# A helical minibinder on ribosomal protein uL18

Target, large ribosomal subunit protein uL18: MSKFTSRELRARRHRRLRGQLSGTPERPRLNVFRSGLNIYAQVIDDLAGHTLVSASTIDTELRGSLGEQRKLEQAHSVGKAVAERARAAGITKVVFDRGGYKYHGRVKAVAEGAREGGLEF

Starting design, a minibinder of 70 residues: DEQEEILGALQDALDYLENNEDVVPDQIKMFSKLYELYKKKFKKAKKGKNFEKKKKRFKEISKELKEIFQ

Structure prediction before any mutation:
């Protein structure tokens, strides 16, 4: 019998999801990485192995507007920013990869912000 | 505690990288930049109780991350 920690269970879920979805040039993958301190959104072309656009709470361009926002608001702003950058690069449709996290909290806020910024998924 | 928060964030990055073998090269680059930012913050954070234990943990996580970054 094996025991799995929260981290191990999250990783198993993400591996399963990644087996079912992959980003293409036509419909890239919007990935979320969440740490205790920051949140990162990346739009990835898995065929090329490149991140096409990204946004995070550590972006110097965003720090001024993020200011004293609470973490949920910051995540929403990151989602909107990555979507605006994707639109500027000609990307409107993505597949959402929640990174093995549950769809709530900051991960949900990124997705909502990205939809507000004009991404379809 | 600021140092504990930084160690937790570094551990989150290591856990993600250890359990997601198909991370694309540009994602490795992002994690490397994050590591350098948190390393700087850890060194600037004030020393408190258990500093030597936290420093040892920081060195352990750093070694594992650097092996992945190559």

The site on uL18 is a set of strands and their adjoining loops. It offers the aromatic rings of F33 and Y40, a loop running from S35 to N38, a nonpolar patch at I44, and accessible backbone from G49 to T51. The binder covers this surface with helix 1, helix 2 and the loop between them.

Nothing here is measured: structures and outcomes alike are computed. Each candidate is made from the best design so far, the incumbent, and compared with it.

## The connecting loop and its flanking helices

The first candidate changes N to I at position 19, in helix 1, and V to N at position 24, in the loop. Predicted affinity falls steeply. In the incumbent, binder N19 rests against target A11, and binder V24 against target I44 and G49. The candidate has no reliable docking arrangement. A polar amide may suit the I44 patch poorly, but the two effects cannot be separated.

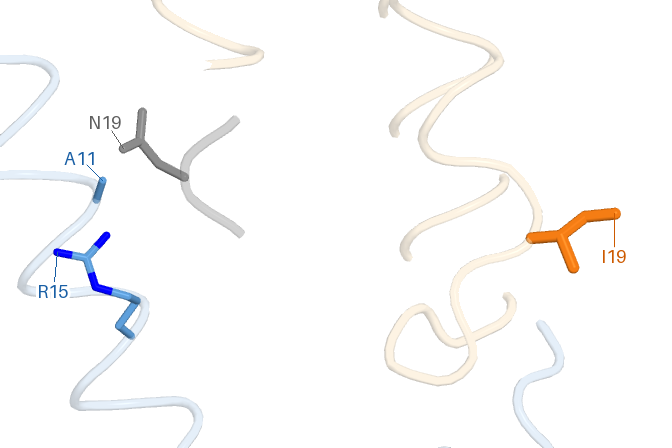
N to I at position 19, overlaid on the incumbent's pose, with the old side chain gray, the new one orange, and target A11 and R15 blue. Dashes in these pictures mark polar contacts in a single prediction; a bond that most other predictions lack is treated as absent in the text.

With Q to P at position 27, early in helix 2, computed binding goes down sharply. The glutamine lies against target I44, whereas the proline candidate cannot be placed with confidence. Proline lacks a backbone NH and restricts the chain, so it may distort the helix as well as remove a contact.

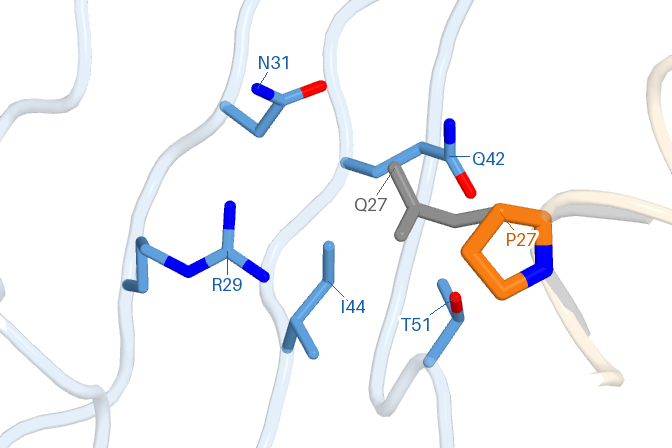
Q to P at position 27, overlaid on the incumbent's pose, with target N31, Q42 and I44.

Replacing D with E at position 26, also in helix 2, gives a candidate that underperforms badly in silico. The aspartate touches target T51 and hydrogen bonds to its backbone; no dependable pose emerges for glutamate. Since the charge is unchanged, the extra methylene is the likely difficulty.

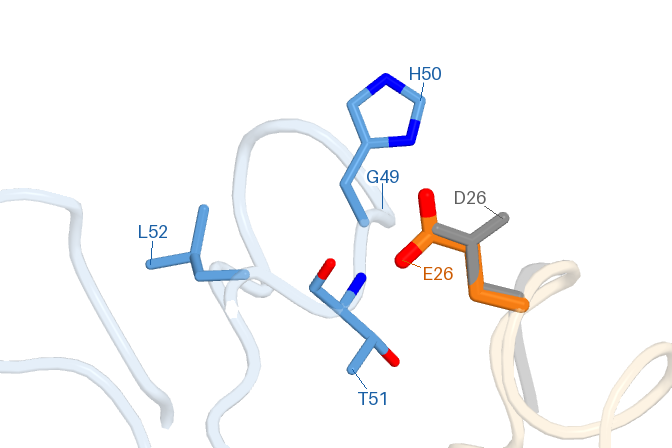
D to E at position 26, overlaid on the incumbent's pose, with target G49, H50 and T51.

V to I at loop position 24 leaves predicted affinity about level. Isoleucine keeps valine's contacts with target I44 and G49 and also reaches H50. The patch seems to accept a slightly larger branched hydrocarbon without rewarding it, and valine stays.

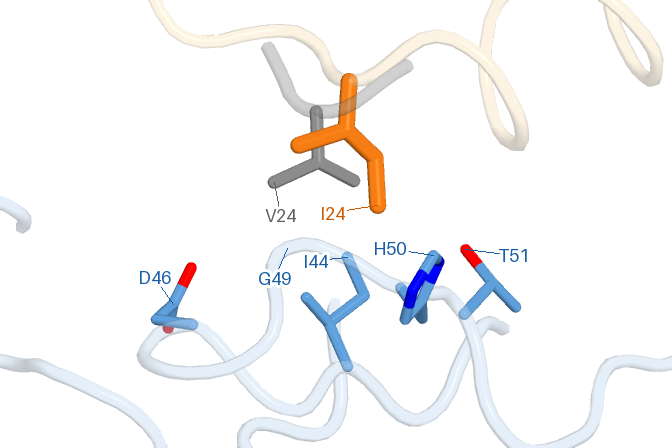
V to I at position 24, with target I44, G49 and H50.

The next candidate pairs D to E at position 12, in helix 1, with D to N at position 26. Computed binding goes far down. Binder D12 ordinarily meets target S35 and hydrogen bonds to the backbone of G36, much as binder D26 does at target T51. Such bonds depend on precise geometry, but the new pose is uncertain and either replacement could be responsible.

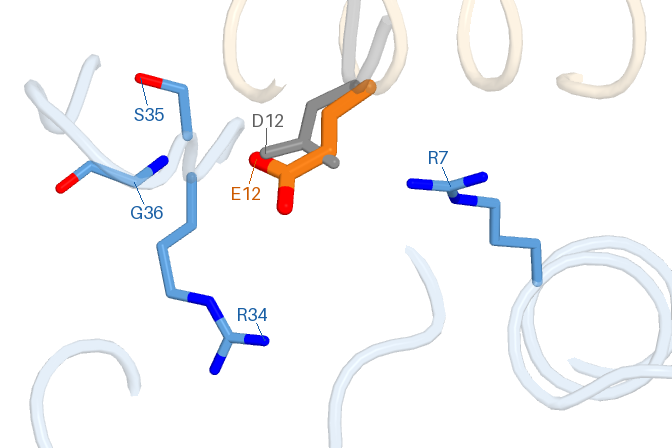
D to E at position 12, overlaid on the incumbent's pose, with target R34, S35 and G36.

When E to K at position 18, in helix 1, accompanies V to T at position 24, predicted affinity falls. Binder E18 has no persistent target partner, and the candidate docks too uncertainly to assign contacts. Threonine keeps valine's shape but would bring a hydroxyl to target I44, a plausible cost that this pair does not isolate.

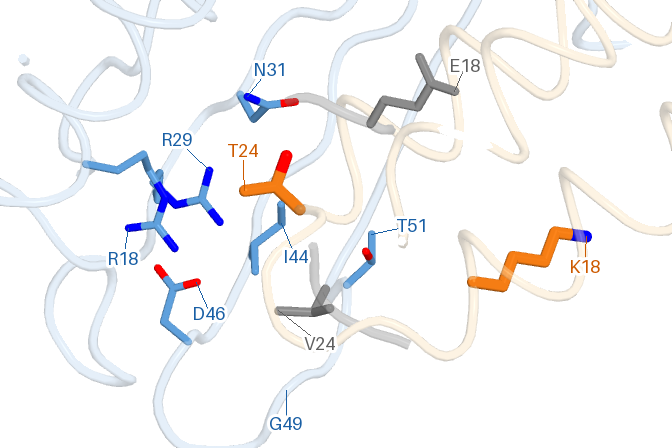
V to T at position 24 and E to K at position 18, overlaid on the incumbent's pose, with target R18, I44 and G49.

## The outer contacts of the helices

D to Y at position 15, in helix 1, makes little difference to computed binding. The aspartate's salt bridge to target R7 disappears, and tyrosine finds no lasting partner. Elsewhere, binder D22 gains a hydrogen bond from its backbone to target R29 but comes near the like charge of target D97. The bridge to R7 appears dispensable.

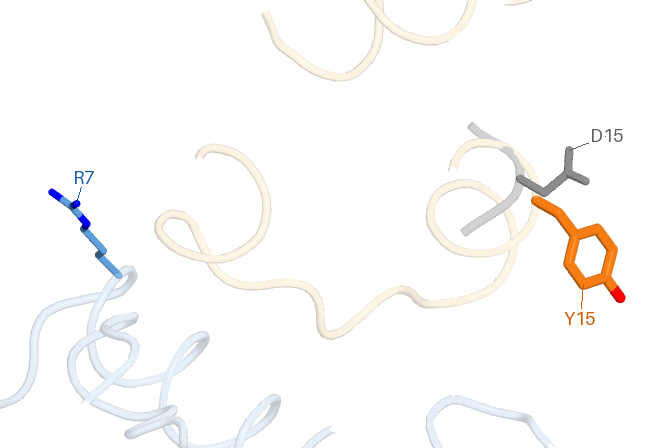
D to Y at position 15, with target R7.

A candidate with L to K at position 37, in helix 2, and A to G at position 45, in the following loop, roughly matches the incumbent in silico. The leucine sits against target I58, which lysine only grazes; position 45 has no regular target contact in either form. The pose shifts, bringing binder E5 onto target L37 and the backbone of binder D22 into a hydrogen bond with target R29. These gains may offset the loss. The starting design remains the incumbent.

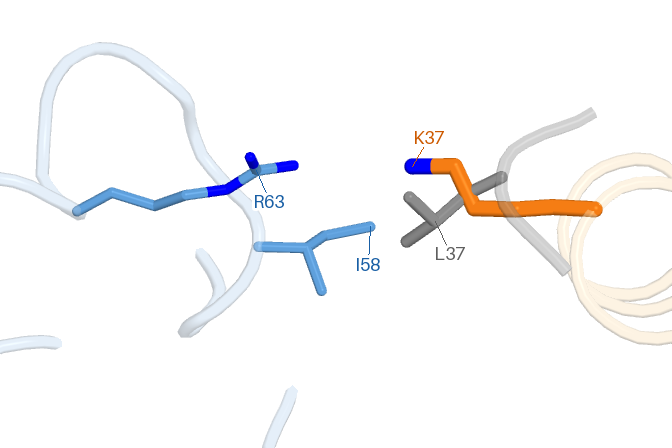
L to K at position 37, with target I58 and R63.

## Where helix 1 meets the loop

With D to N at loop position 22, predicted affinity rises sharply. The aspartate forms a salt bridge with target R18. Asparagine instead lies along target R29, bonds to it through the binder backbone, and hydrogen bonds to target D97. Binder L34 also gains contact with target F33. The likely explanation is that a neutral amide can donate a hydrogen bond to D97, whereas a carboxylate is repelled there. This candidate becomes the incumbent.

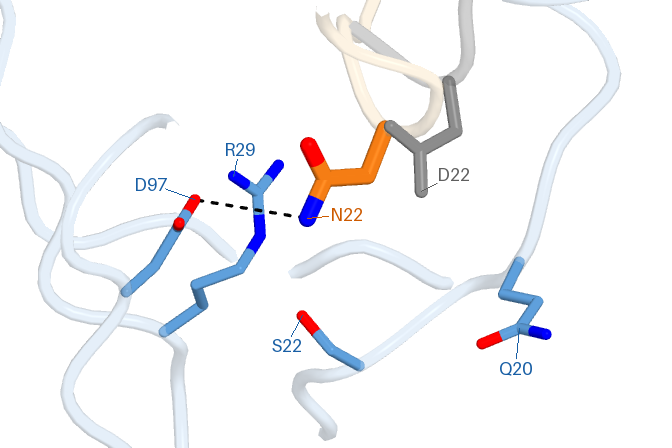
D to N at position 22, the old binder overlaid on the new pose, with target R29 and D97.

Next door in the loop, E to L at position 21 sends computed binding steeply down. The glutamate only brushes target R16, R18, G19 and Q20, and leucine holds no contact. Yet binder N22, P25 and L37 lose their packing against target R29, G49 and I58, respectively. The glutamate may help orient the loop, perhaps through attraction to the nearby arginines.

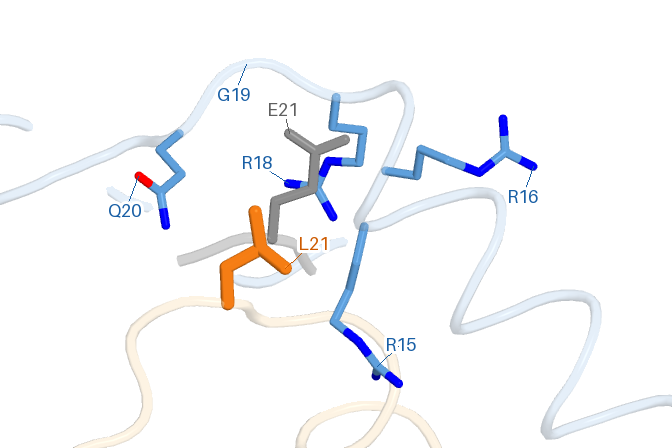
E to L at position 21, with target R16, R18, G19 and Q20.

The candidate combining E to K at position 18 with I to F at position 68, in helix 3, outperforms the incumbent in silico. Binder E18 makes glancing contact with target R13, while the new lysine and both residues at position 68 lack stable target contacts. The contacts do not explain the gain, and neither replacement can take sole credit. Both are carried forward.

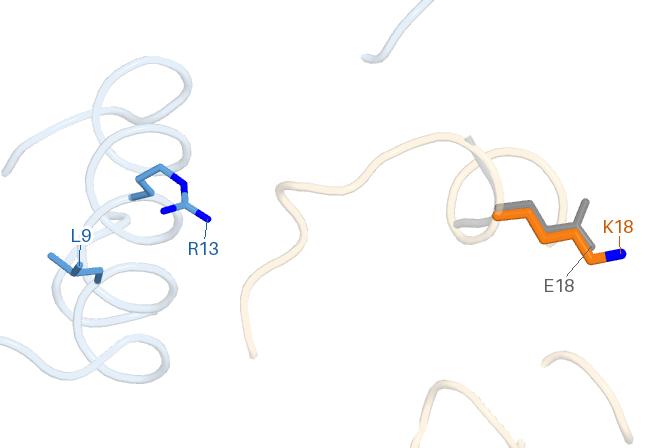
E to K at position 18, with target L9 and R13.

## The target strands from I44 to T51

Predicted affinity falls a long way with D to T at position 26. The aspartate touches target H50 and T51, bonds to the T51 backbone, and pairs its own backbone with that of target G49. Threonine keeps the H50 contact and the T51 backbone bond, and adds a bond to the T51 side chain, but loses the G49 pairing and the packing on T51. Branching at its beta carbon may hinder a close backbone approach.

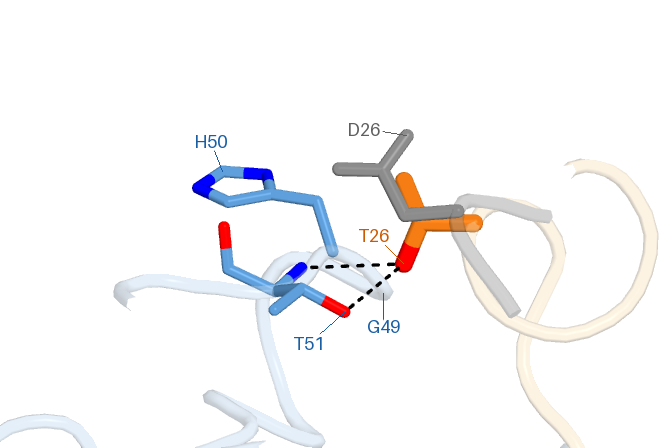
D to T at position 26, with target G49, H50 and T51.

Together, V to L at position 24 and L to A at position 37 underperform severely in silico. In the incumbent, the valine nestles among target I44, D46 and G49, and the leucine meets target I58. The candidate yields no trustworthy pose. A differently branched side chain in the loop, a shortened one in helix 2, or both may spoil the fit.

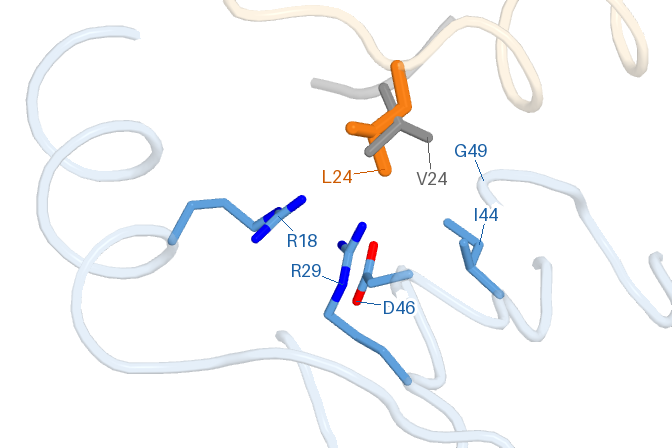
V to L at position 24, with target I44, D46 and G49.

## The aromatic patch at target F33

F to Y at position 31, in helix 2, takes computed binding far down. Either ring contacts target F33, but with tyrosine present, binder L34 no longer does. The added hydroxyl may be poorly accommodated in this nonpolar cluster.

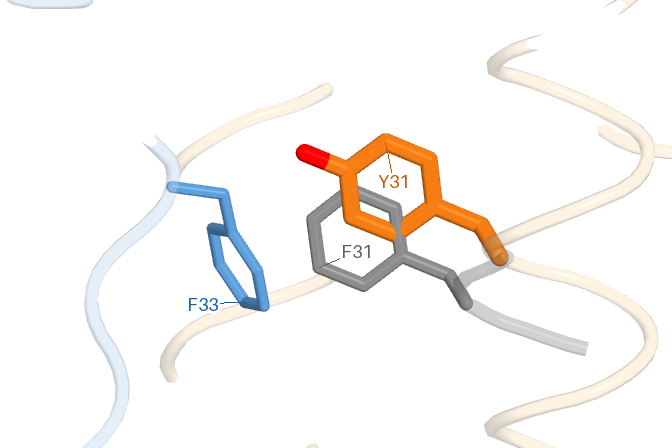
F to Y at position 31, with target F33.

After Y to F at position 16, in helix 1, predicted affinity is essentially unchanged. The ring still lies against target F33, G99 and Y101, although the hydrogen bond to target N31 is gone. Binder E5 gains contact with target L37, and binder Q27 bonds to target Q42. The ring seems to matter more than its hydroxyl, and the incumbent keeps tyrosine.

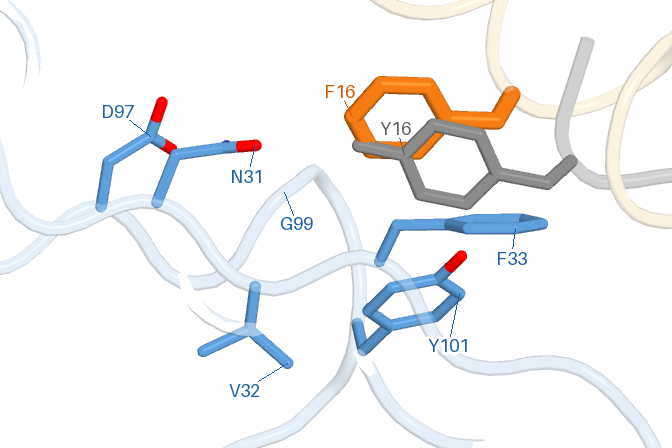
Y to F at position 16, with target N31, F33, G99 and Y101.

## Polar contacts around the site

N to R at position 22 underperforms in silico. Arginine still touches target R29, but it sets positive charge beside positive charge and gives up asparagine's hydrogen bonds to target R29 and D97. With both charges present on the target here, a neutral residue plausibly fits better than either an acid or a base.

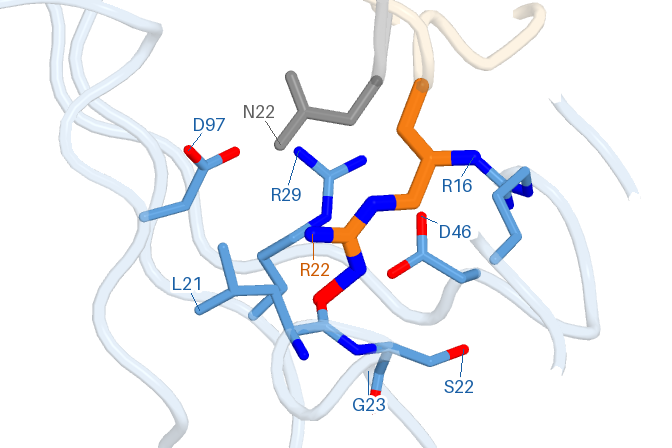
N to R at position 22, with target R29, D46 and D97.

Computed binding goes down heavily with D to H at position 26. Histidine preserves the hydrogen bonds to the backbone of target G49 and T51 and the contact with H50, but no longer packs against T51. Binder V24 also parts from target D46, and binder L34 from target F33. The bulky ring may unsettle the wider interface.

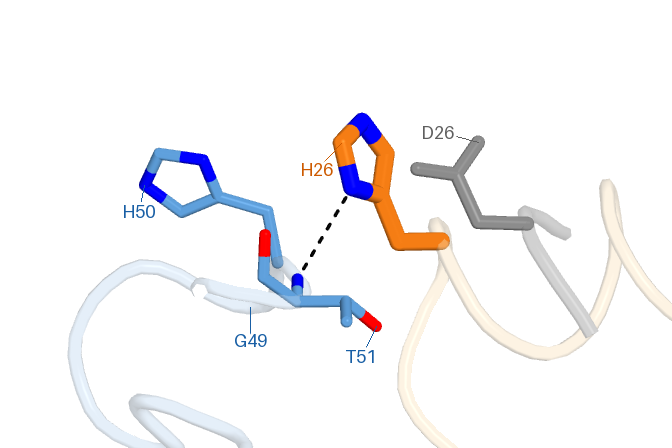
D to H at position 26, with target G49, H50 and T51.

On changing A to E at position 9, in helix 1, predicted affinity rises. Alanine simply touches target L37. Glutamate retains that contact and hydrogen bonds to target S35 and N38 and to the backbone of G36 and L37. Binder E5 also reaches target L37, while binder Y38 leaves it and binder A13 and L34 leave target F33. A carboxylate suits a loop rich in hydrogen bond donors, which probably outweighs the lost packing. The replacement is kept.

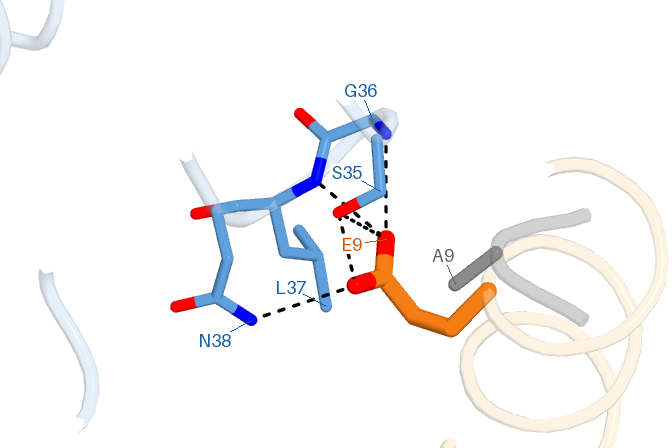
A to E at position 9, with target S35, G36, L37 and N38.

D to S at position 26 performs on a par with this incumbent in silico. Serine preserves aspartate's backbone pairing with target G49, its bond to the T51 backbone and its packing against H50 and T51. It adds hydrogen bonds to the G49 backbone and the T51 side chain. Compact shape therefore appears more important here than negative charge. Aspartate stays.

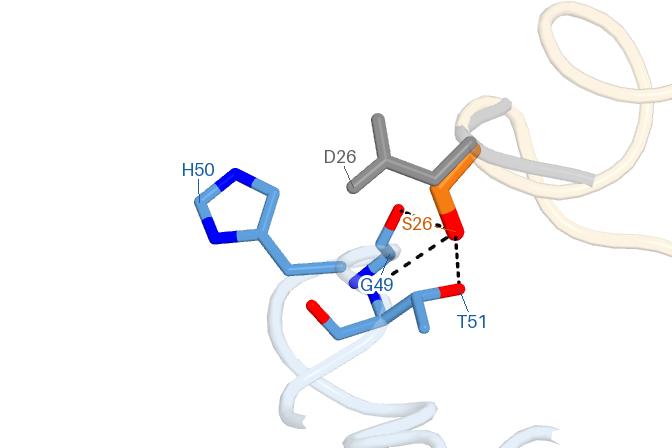
D to S at position 26, with target G49, H50 and T51.

## The whole interface

The best design overall carries A to E at position 9, E to K at position 18, D to N at position 22 and I to F at position 68. It far outperforms the starting design in silico, and its interface is predicted with confidence.

Final design: DEQEEILGELQDALDYLKNNENVVPDQIKMFSKLYELYKKKFKKAKKGKNFEKKKKRFKEISKELKEFFQ

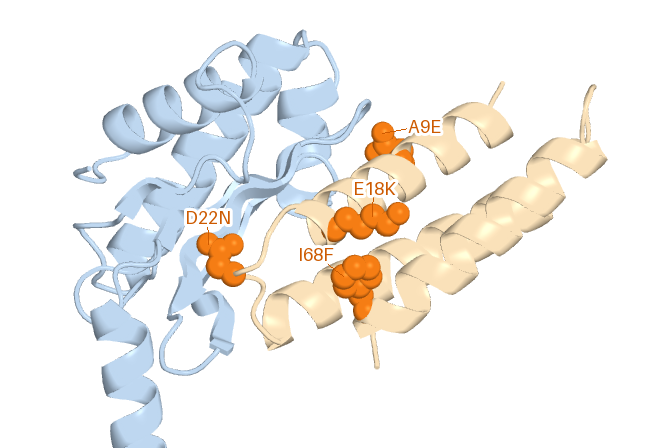
The final complex, with the target pale blue, the binder pale orange, and side chains that differ from the start as orange spheres.

Along binder helix 1, the predictions favor hydrogen bond acceptors facing the target's S35 to N38 loop: glutamate at position 9, supported by aspartate at 12. An aromatic ring at position 16, with or without a hydroxyl, covers target F33, G99 and Y101. In helix 2, binder M30 and L34 supply nonpolar contact with target Y40, and position 31 does better as phenylalanine than as tyrosine. Binder positions 15 and 37 seem less demanding, although alanine at 37 is part of a pair that fares poorly.

In and beside the connecting loop, the predictions favor glutamate over leucine at position 21, a neutral amide at 22, and valine or isoleucine at 24. Position 26 calls for a short polar side chain, aspartate or serine, that lets the binder lie close to target G49 and T51. The predictions argue against either charge at position 22, against longer, bulkier or beta-branched residues at 26, and against proline in place of glutamine at 27.